Mutations in a minibinder designed against stage III sporulation protein D

The target was stage III sporulation protein D from Eubacteriales, possibly represented by a single domain.

Target sequence: MERNIERILREARYVLENKCTVREGAKKFGVSKSTFHADITYKLKDVDKETYEKVQRLMDYHFSIRHLRGGEATKRKYKQSKTPV

Starting binder, 92 residues: MEERLRRAVDAMIDENLREFRRDAEKGLANENFDYFLDFLRDDQIPEVAADIQEEEGGDDPELLEAHIARMRERLEERRPAVERAYRAILAQ

This is the structural model for those sequences.
Amino acid sequence: MERNIERILREARYVLENKCTVREGAKKFGVSKSTFHADITYKLKDVDKETYEKVQRLMDYHFSIRHLRGGEATKRKYKQSKTPV
Amino acid sequence: MEERLRRAVDAMIDENLREFRRDAEKGLANENFDYFLDFLRDDQIPEVAADIQEEEGGDDPELLEAHIARMRERLEERRPAVERAYRAILAQ
């Protein structure tokens, strides 16, 4: 009954050690991108908040360095415009 | 252009639903539709919009924002059908 927790932790460790994207991690673990994303974003938070925060900082880093290649600049601007008013 | 954006959103949705179905068949599926929808809206749509703009040789951030907004409107139009497909997959 705890196999999902073990998978989530293995996924998070792999992400941190390999600095991989959601697409790369999903392929490695044989799950959909949406499942992998939920595992390392929402489910991980409930399992190990400290590791979750490390993963989130890595995802923010990936976003920031993509900025140097054009796509990240657009992506960062878009995220800022999502502020509720 | 509008048809291209619409087709791109529809294709993105179909691809991600097919992947989700395979997860559900293995008992690995995430059961929160809000997570699925948020992933499409916030992670997938910006990437697809950027790919389309790059293919056209453009780099205008204001146009990219407009395309992202149009694609998010399409996703919201498809939301009831996407949710039905998502839940039907889980019910199997």

The site lay mainly on target residues V31 to Y42, where a loop leads into a helix. From the binder's first helix, E15 and E19 formed salt bridges with target K33, and D23 hydrogen-bonded to target S32 and T35. From its second helix, Y35, F36 and F39 lay against the target helix, while E47 paired with target R66. All structures and all shifts in binding described here came from computation, and none was checked by experiment. Each variant was made by mutating the running best, initially the starting binder, and was compared with it.

Y35L/E47H was predicted to be neutral and was not kept. Leucine covered target A38 and Y42 as tyrosine had. Histidine lost the salt bridge to target R66 but rested against it and F63, while binder D38 and D42 gained contacts with target Y42, which may have offset the loss.

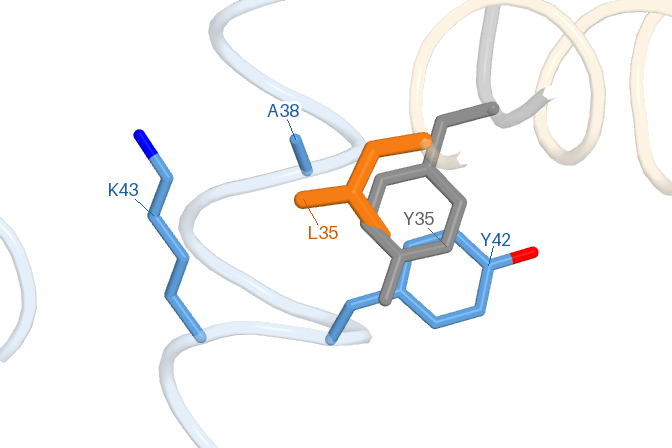
Y35L near target A38, Y42 and K43, with the old side chain in gray, the new one in orange and target residues in blue. The close-ups each come from a single predicted structure, whose polar contacts are dashed; the description keeps to bonds found in a majority of the models.

Computed binding went down with F39W/P46I. Tryptophan retained the contacts with target K33, S34 and H37 and added V22, and isoleucine newly reached target F63. The binder also shifted, so the extra bulk may have disturbed the overall fit even as it added contacts.

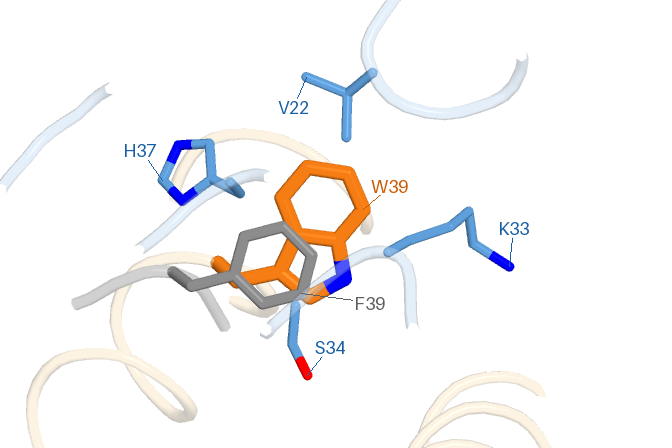
F39W among target V22, K33, S34 and H37.

E19K/D23N/F36W was strongly disfavored by the calculation. No reliable binding arrangement emerged, so the new contacts were unknown. Previously E19 had paired with target K33, D23 had bonded to target S32 and T35, and F36 had covered target S34. Placing lysine beside lysine was a plausible cause, though the mutations were not tested separately.

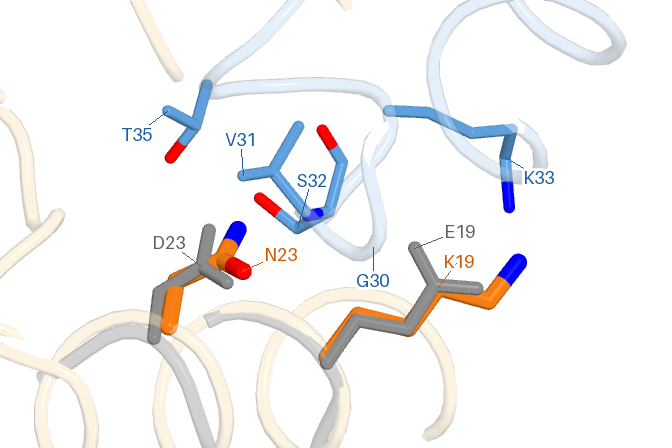
D23N and E19K, laid onto the earlier design's pose, near target S32, K33 and T35.

L28W/D38Y left computed binding about the same. In the binder's loop, L28 had only grazed target R7, V31 and T35, whereas tryptophan settled against V31. In the second helix, tyrosine made fuller contact with target Y42 than aspartate had. The added aromatic surface brought no evident advantage.

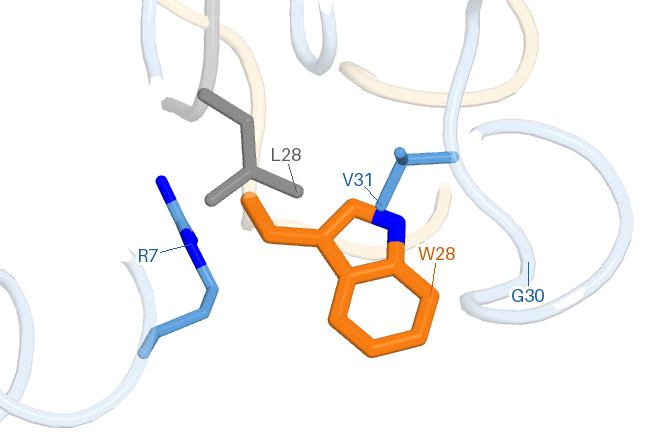
L28W beside target R7, G30 and V31.

The calculation was indifferent to K26H/Y35I/D42F. Isoleucine preserved the packing against target A38 and Y42, again suggesting that position 35 did not need a ring. Histidine lost the lysine's faint contact with target G30, and position 42 had no lasting partner either before or after.

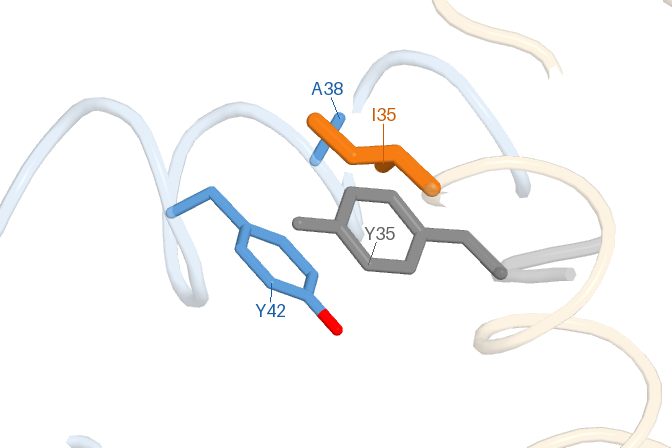
Y35I with target A38 and Y42.

E19P/F36A/E65N was predicted to be severely deleterious, and the binder could not be placed on the target with confidence. Proline removed the carboxylate that had engaged target K33 and may have distorted the first helix, while alanine removed the ring over target S34. E65, in the third helix, had made no stable contact.

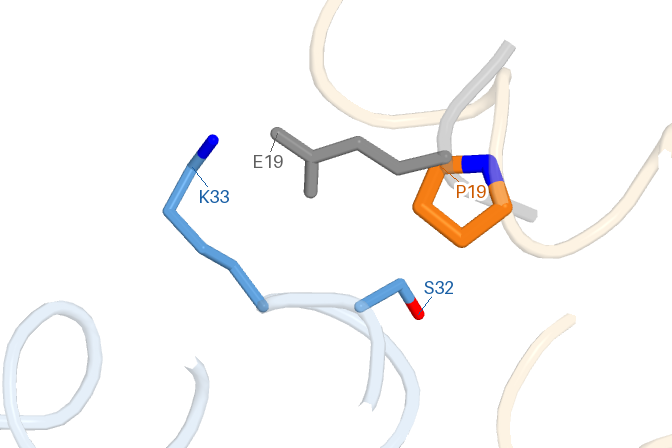
E19P, superimposed on the earlier design's pose, near target S32 and K33.

With E19F/F20Y/I68T the modelled interaction got weaker. Phenylalanine could supply neither the salt bridge to target K33 nor the hydrogen bond to its backbone, and in the shifted complex binder E15 lost its bridge to K33 too. Position 20 remained marginal and position 68 out of contact, which pointed to the missing glutamate as the likeliest cause.

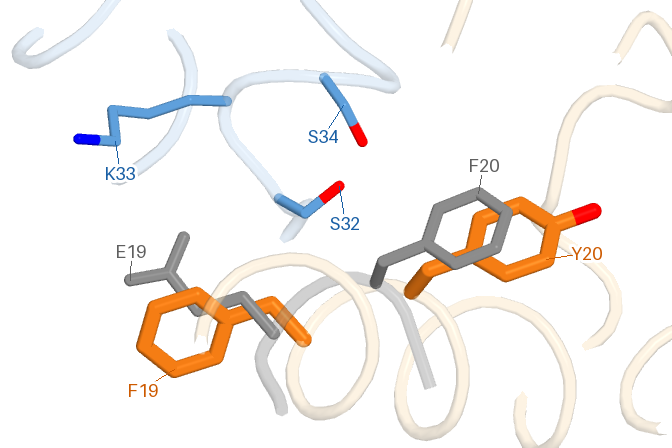
E19F and F20Y beside target S32, K33 and S34.

D23E/K26E/F36A was computed to be unfavorable. The longer acid at position 23 kept the hydrogen bonds to target S32 and T35 but no longer lay against V31. Alanine scarcely reached target S34, E26 had no steady partner, and the binder moved. Looser packing at either 23 or 36 could have accounted for the decline.

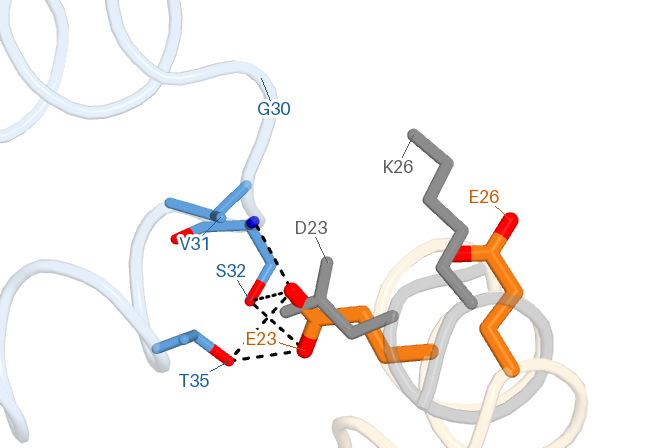
D23E and K26E near target G30, V31, S32 and T35.

L28M/L64A made no appreciable difference to predicted binding, so the starting design remained the running best. Methionine leaned on target V31, as tryptophan had, and the binder shifted, with its D38 bonding to target Y42. Position 64 in the third helix made no consistent contact in either form.

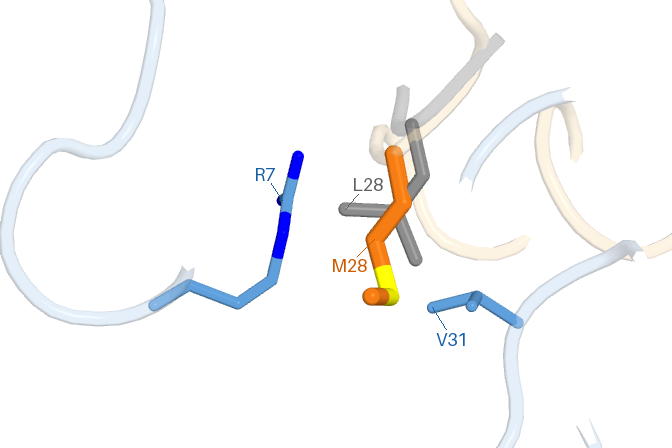
L28M with target R7 and V31.

Computed binding went up with N30D/E47D, which became the running best. In the loop, aspartate turned a glancing contact with target K43 into a salt bridge. E47 had paired only with target R66, but in the repositioned complex the shorter D47 bridged to target R23, R66 and R69. Both mutations matched acids to basic side chains, and either could have contributed.

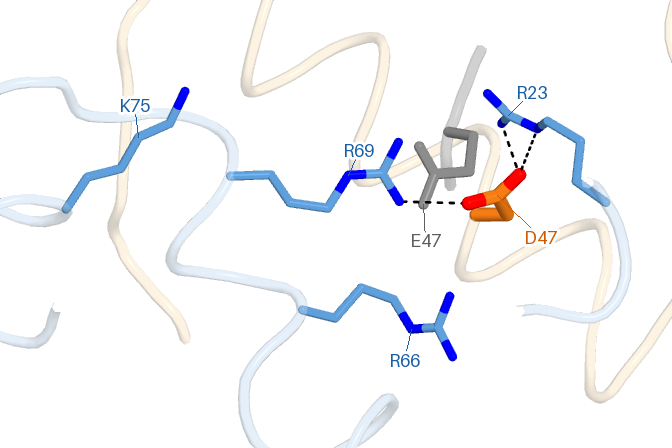
E47D with target R23, R66, R69 and K75.

On this background, D38H/A50D was predicted to be neutral and was set aside. Histidine gave up a hydrogen bond and packing with target Y42. Aspartate at position 50 gained a salt bridge to target R66 but lost the alanine's contact with R69, so gains and losses may have cancelled.

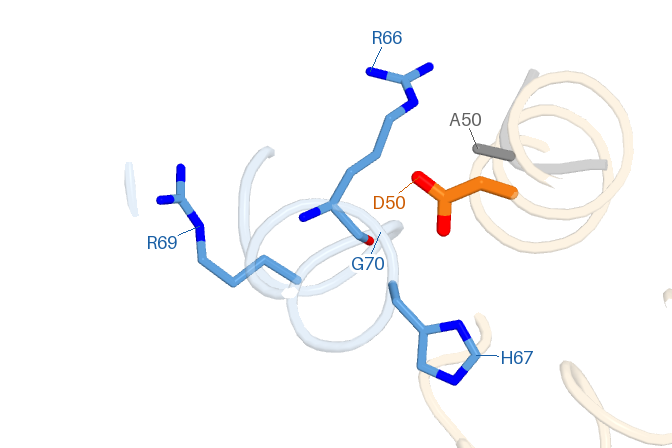
A50D near target R66, H67, R69 and G70.

E19S/F36A made the modelled interaction much weaker. Serine, short and uncharged, lost the bonds to target K33 and only brushed S32, while alanine left target S34 nearly untouched. The binder shifted, and its D23 came away from target V31. Both removed side chains probably helped to seat this part of the interface, though their shares were unresolved.

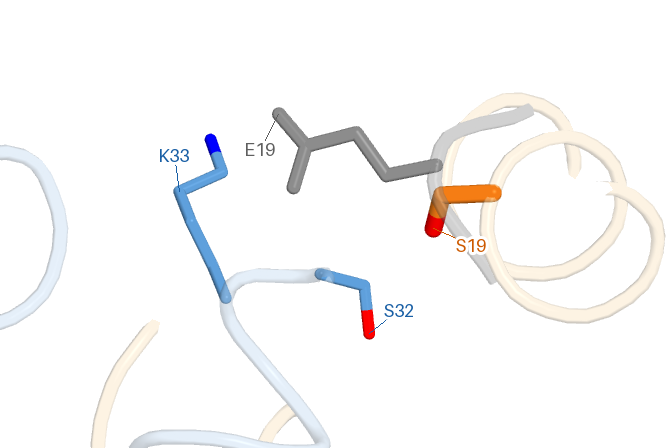
E19S beside target S32 and K33.

K26R/Y35Q/E54A was favored by the calculation and was carried forward. Arginine hydrogen-bonded to the backbone of target G30, which lysine had merely skimmed. Glutamine stayed against target Y42 but left A38, alanine gave up packing with target R69 and G70 and a salt bridge to R69, and binder D38 lost its packing with target Y42. The new hydrogen bond may have helped, but the contacts alone did not explain the gain.

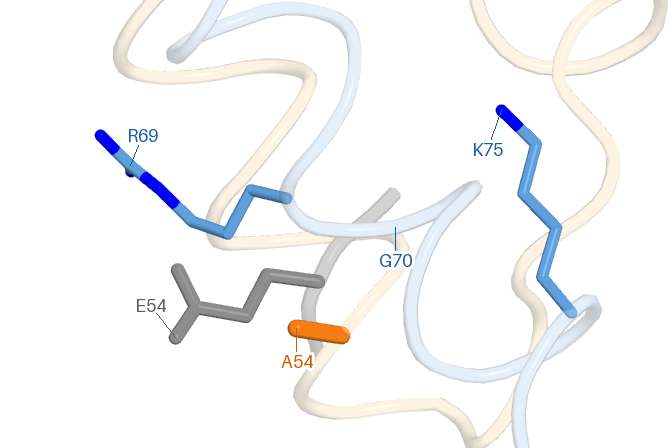
E54A near target R69, G70 and K75.

Computed binding fell sharply with E19W/F39Y/P61N. Tryptophan lost the glutamate's hold on target K33, and binder E15 and Q44 also parted from that lysine. Tyrosine kept the contacts of F39, and N61 in the third helix met target H67. The losses around K33 offered the readiest explanation, although a cost from the added hydroxyl could not be excluded.

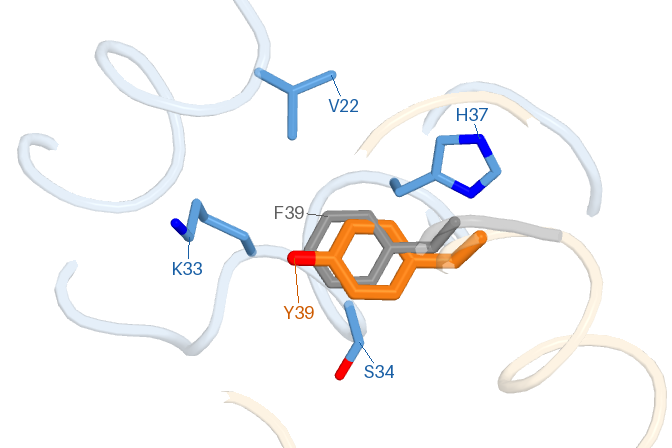
F39Y among target V22, K33, S34 and H37.

D30Q/D47Y was predicted to be deleterious. D30, by then only lightly touching target K43, gave way to a glutamine against target T35. Tyrosine lay on target R66 but lost the aspartate's salt bridges to R23 and R69. As the binder shifted, its A50 left target R69 and its D51 left target R23. An aromatic ring seemed a poor substitute for charge among these arginines.

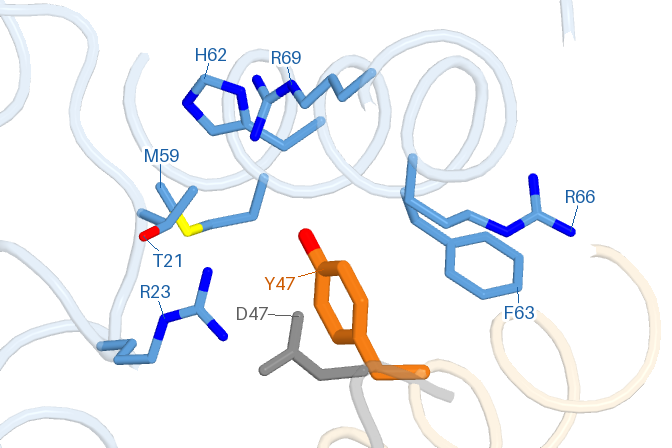
D47Y with nearby target residues including R23, F63, R66 and R69.

The modelled interaction got stronger with E31L/Q44E, and both mutations were retained. E31 in the loop had lacked a stable partner, whereas leucine covered target S34 and A38, small residues that leave room for a nonpolar side chain. Glutamate at position 44 kept the glutamine's packing against target K33 and added a salt bridge. Their separate contributions were unknown.

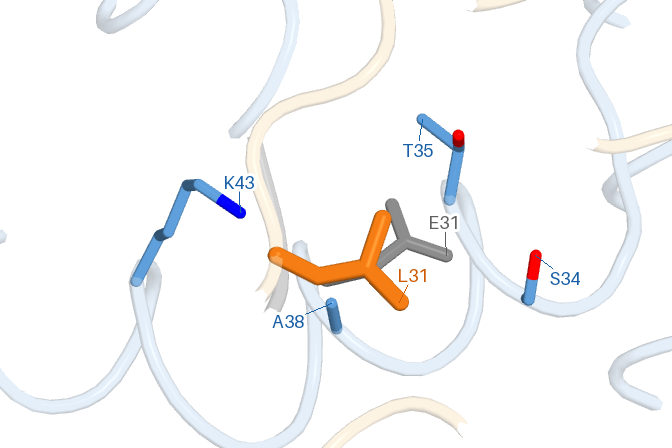
E31L beside target S34, T35, A38 and K43.

G58S/D59S was computed to have essentially no effect and was not adopted. Both loop positions only skirted target H67 before and after, with S59 also grazing target L68, as might be expected at the rim of an interface.

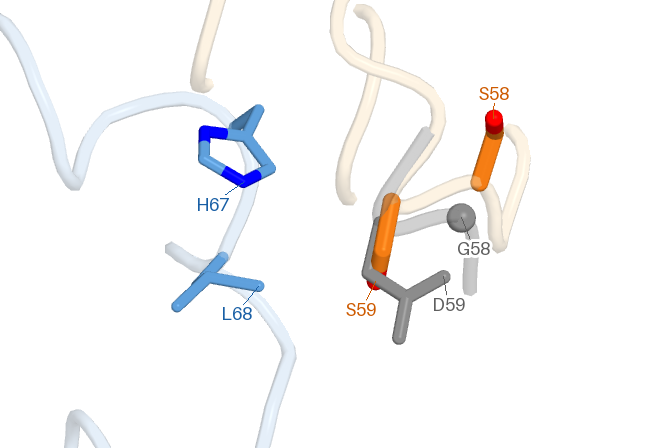
D59S and G58S near target H67 and L68.

The calculation heavily disfavored A50V/L64F. Valine kept contact with target R66 but lost R69, while phenylalanine lay against target R66 and H67, as L64 did in the running best. Target R69 also lost a backbone hydrogen bond with binder D47, a salt bridge with D51 and packing with A54, although binder E44 and D47 gained contacts with target R23. One or both larger side chains may have crowded the arginines out of their earlier arrangement.

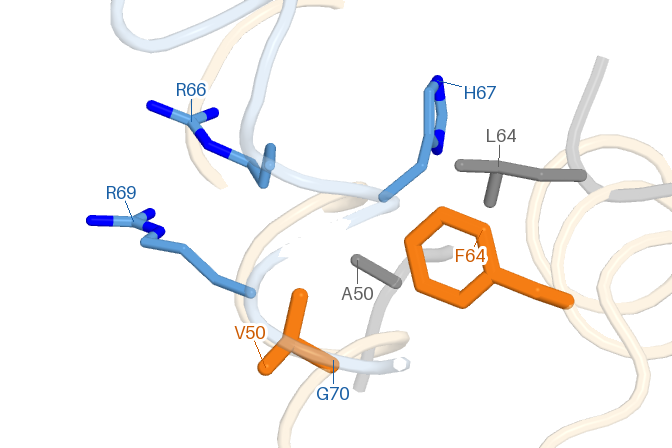
A50V and L64F with target R66, H67, R69 and G70.

The best design overall was K26R/N30D/E31L/Y35Q/Q44E/E47D/E54A. It was predicted to bind far better than the starting design, and its interface was modelled with confidence.

Final sequence: MEERLRRAVDAMIDENLREFRRDAERGLADLNFDQFLDFLRDDEIPDVAADIQAEEGGDDPELLEAHIARMRERLEERRPAVERAYRAILAQ

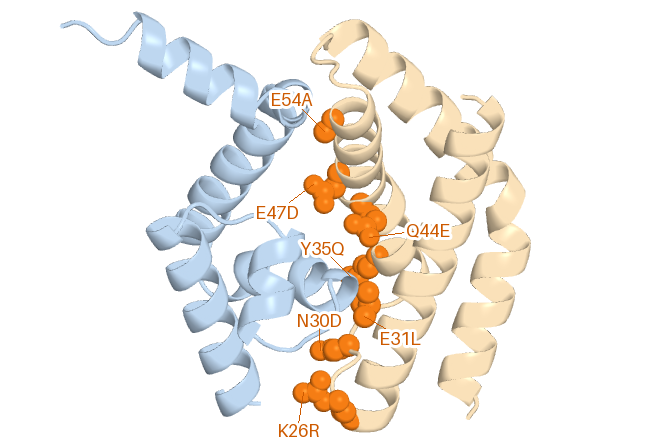
The whole final complex, with the target in pale blue, the binder in pale orange and side chains that differ from the start as orange spheres.

The predictions favored a binder that brought acids to two basic regions of the target. Around target K33, these were glutamates at 15, 19 and 44, with D23 bonding to the neighboring target S32 and T35. At target R23, R66 and R69, they were aspartates at 43, 47 and 51, with the short D47 reaching across the cluster. Nonpolar packing came from binder L31, F36 and F39 along target K33 to A38, and from binder P46, A50, P61, L64 and I68 along target F63 to R69. At the edges, binder R26 bonded to the backbone of target G30, binder D30 met target K43, and binder Q35 and D38 met target Y42.

The calculations argued most consistently against replacing E19 or F36, since every variant that did so fared worse, though always with other mutations present. They also disfavored variants that lengthened D23, put a ring at 47, enlarged F39, or added bulk at 50 and 64 together. Binder positions 28, 35, 38, 58 and 59 appeared tolerant. Extra contact alone often brought no predicted benefit, and the favored designs combined well-placed negative charge with packing that fitted the available space.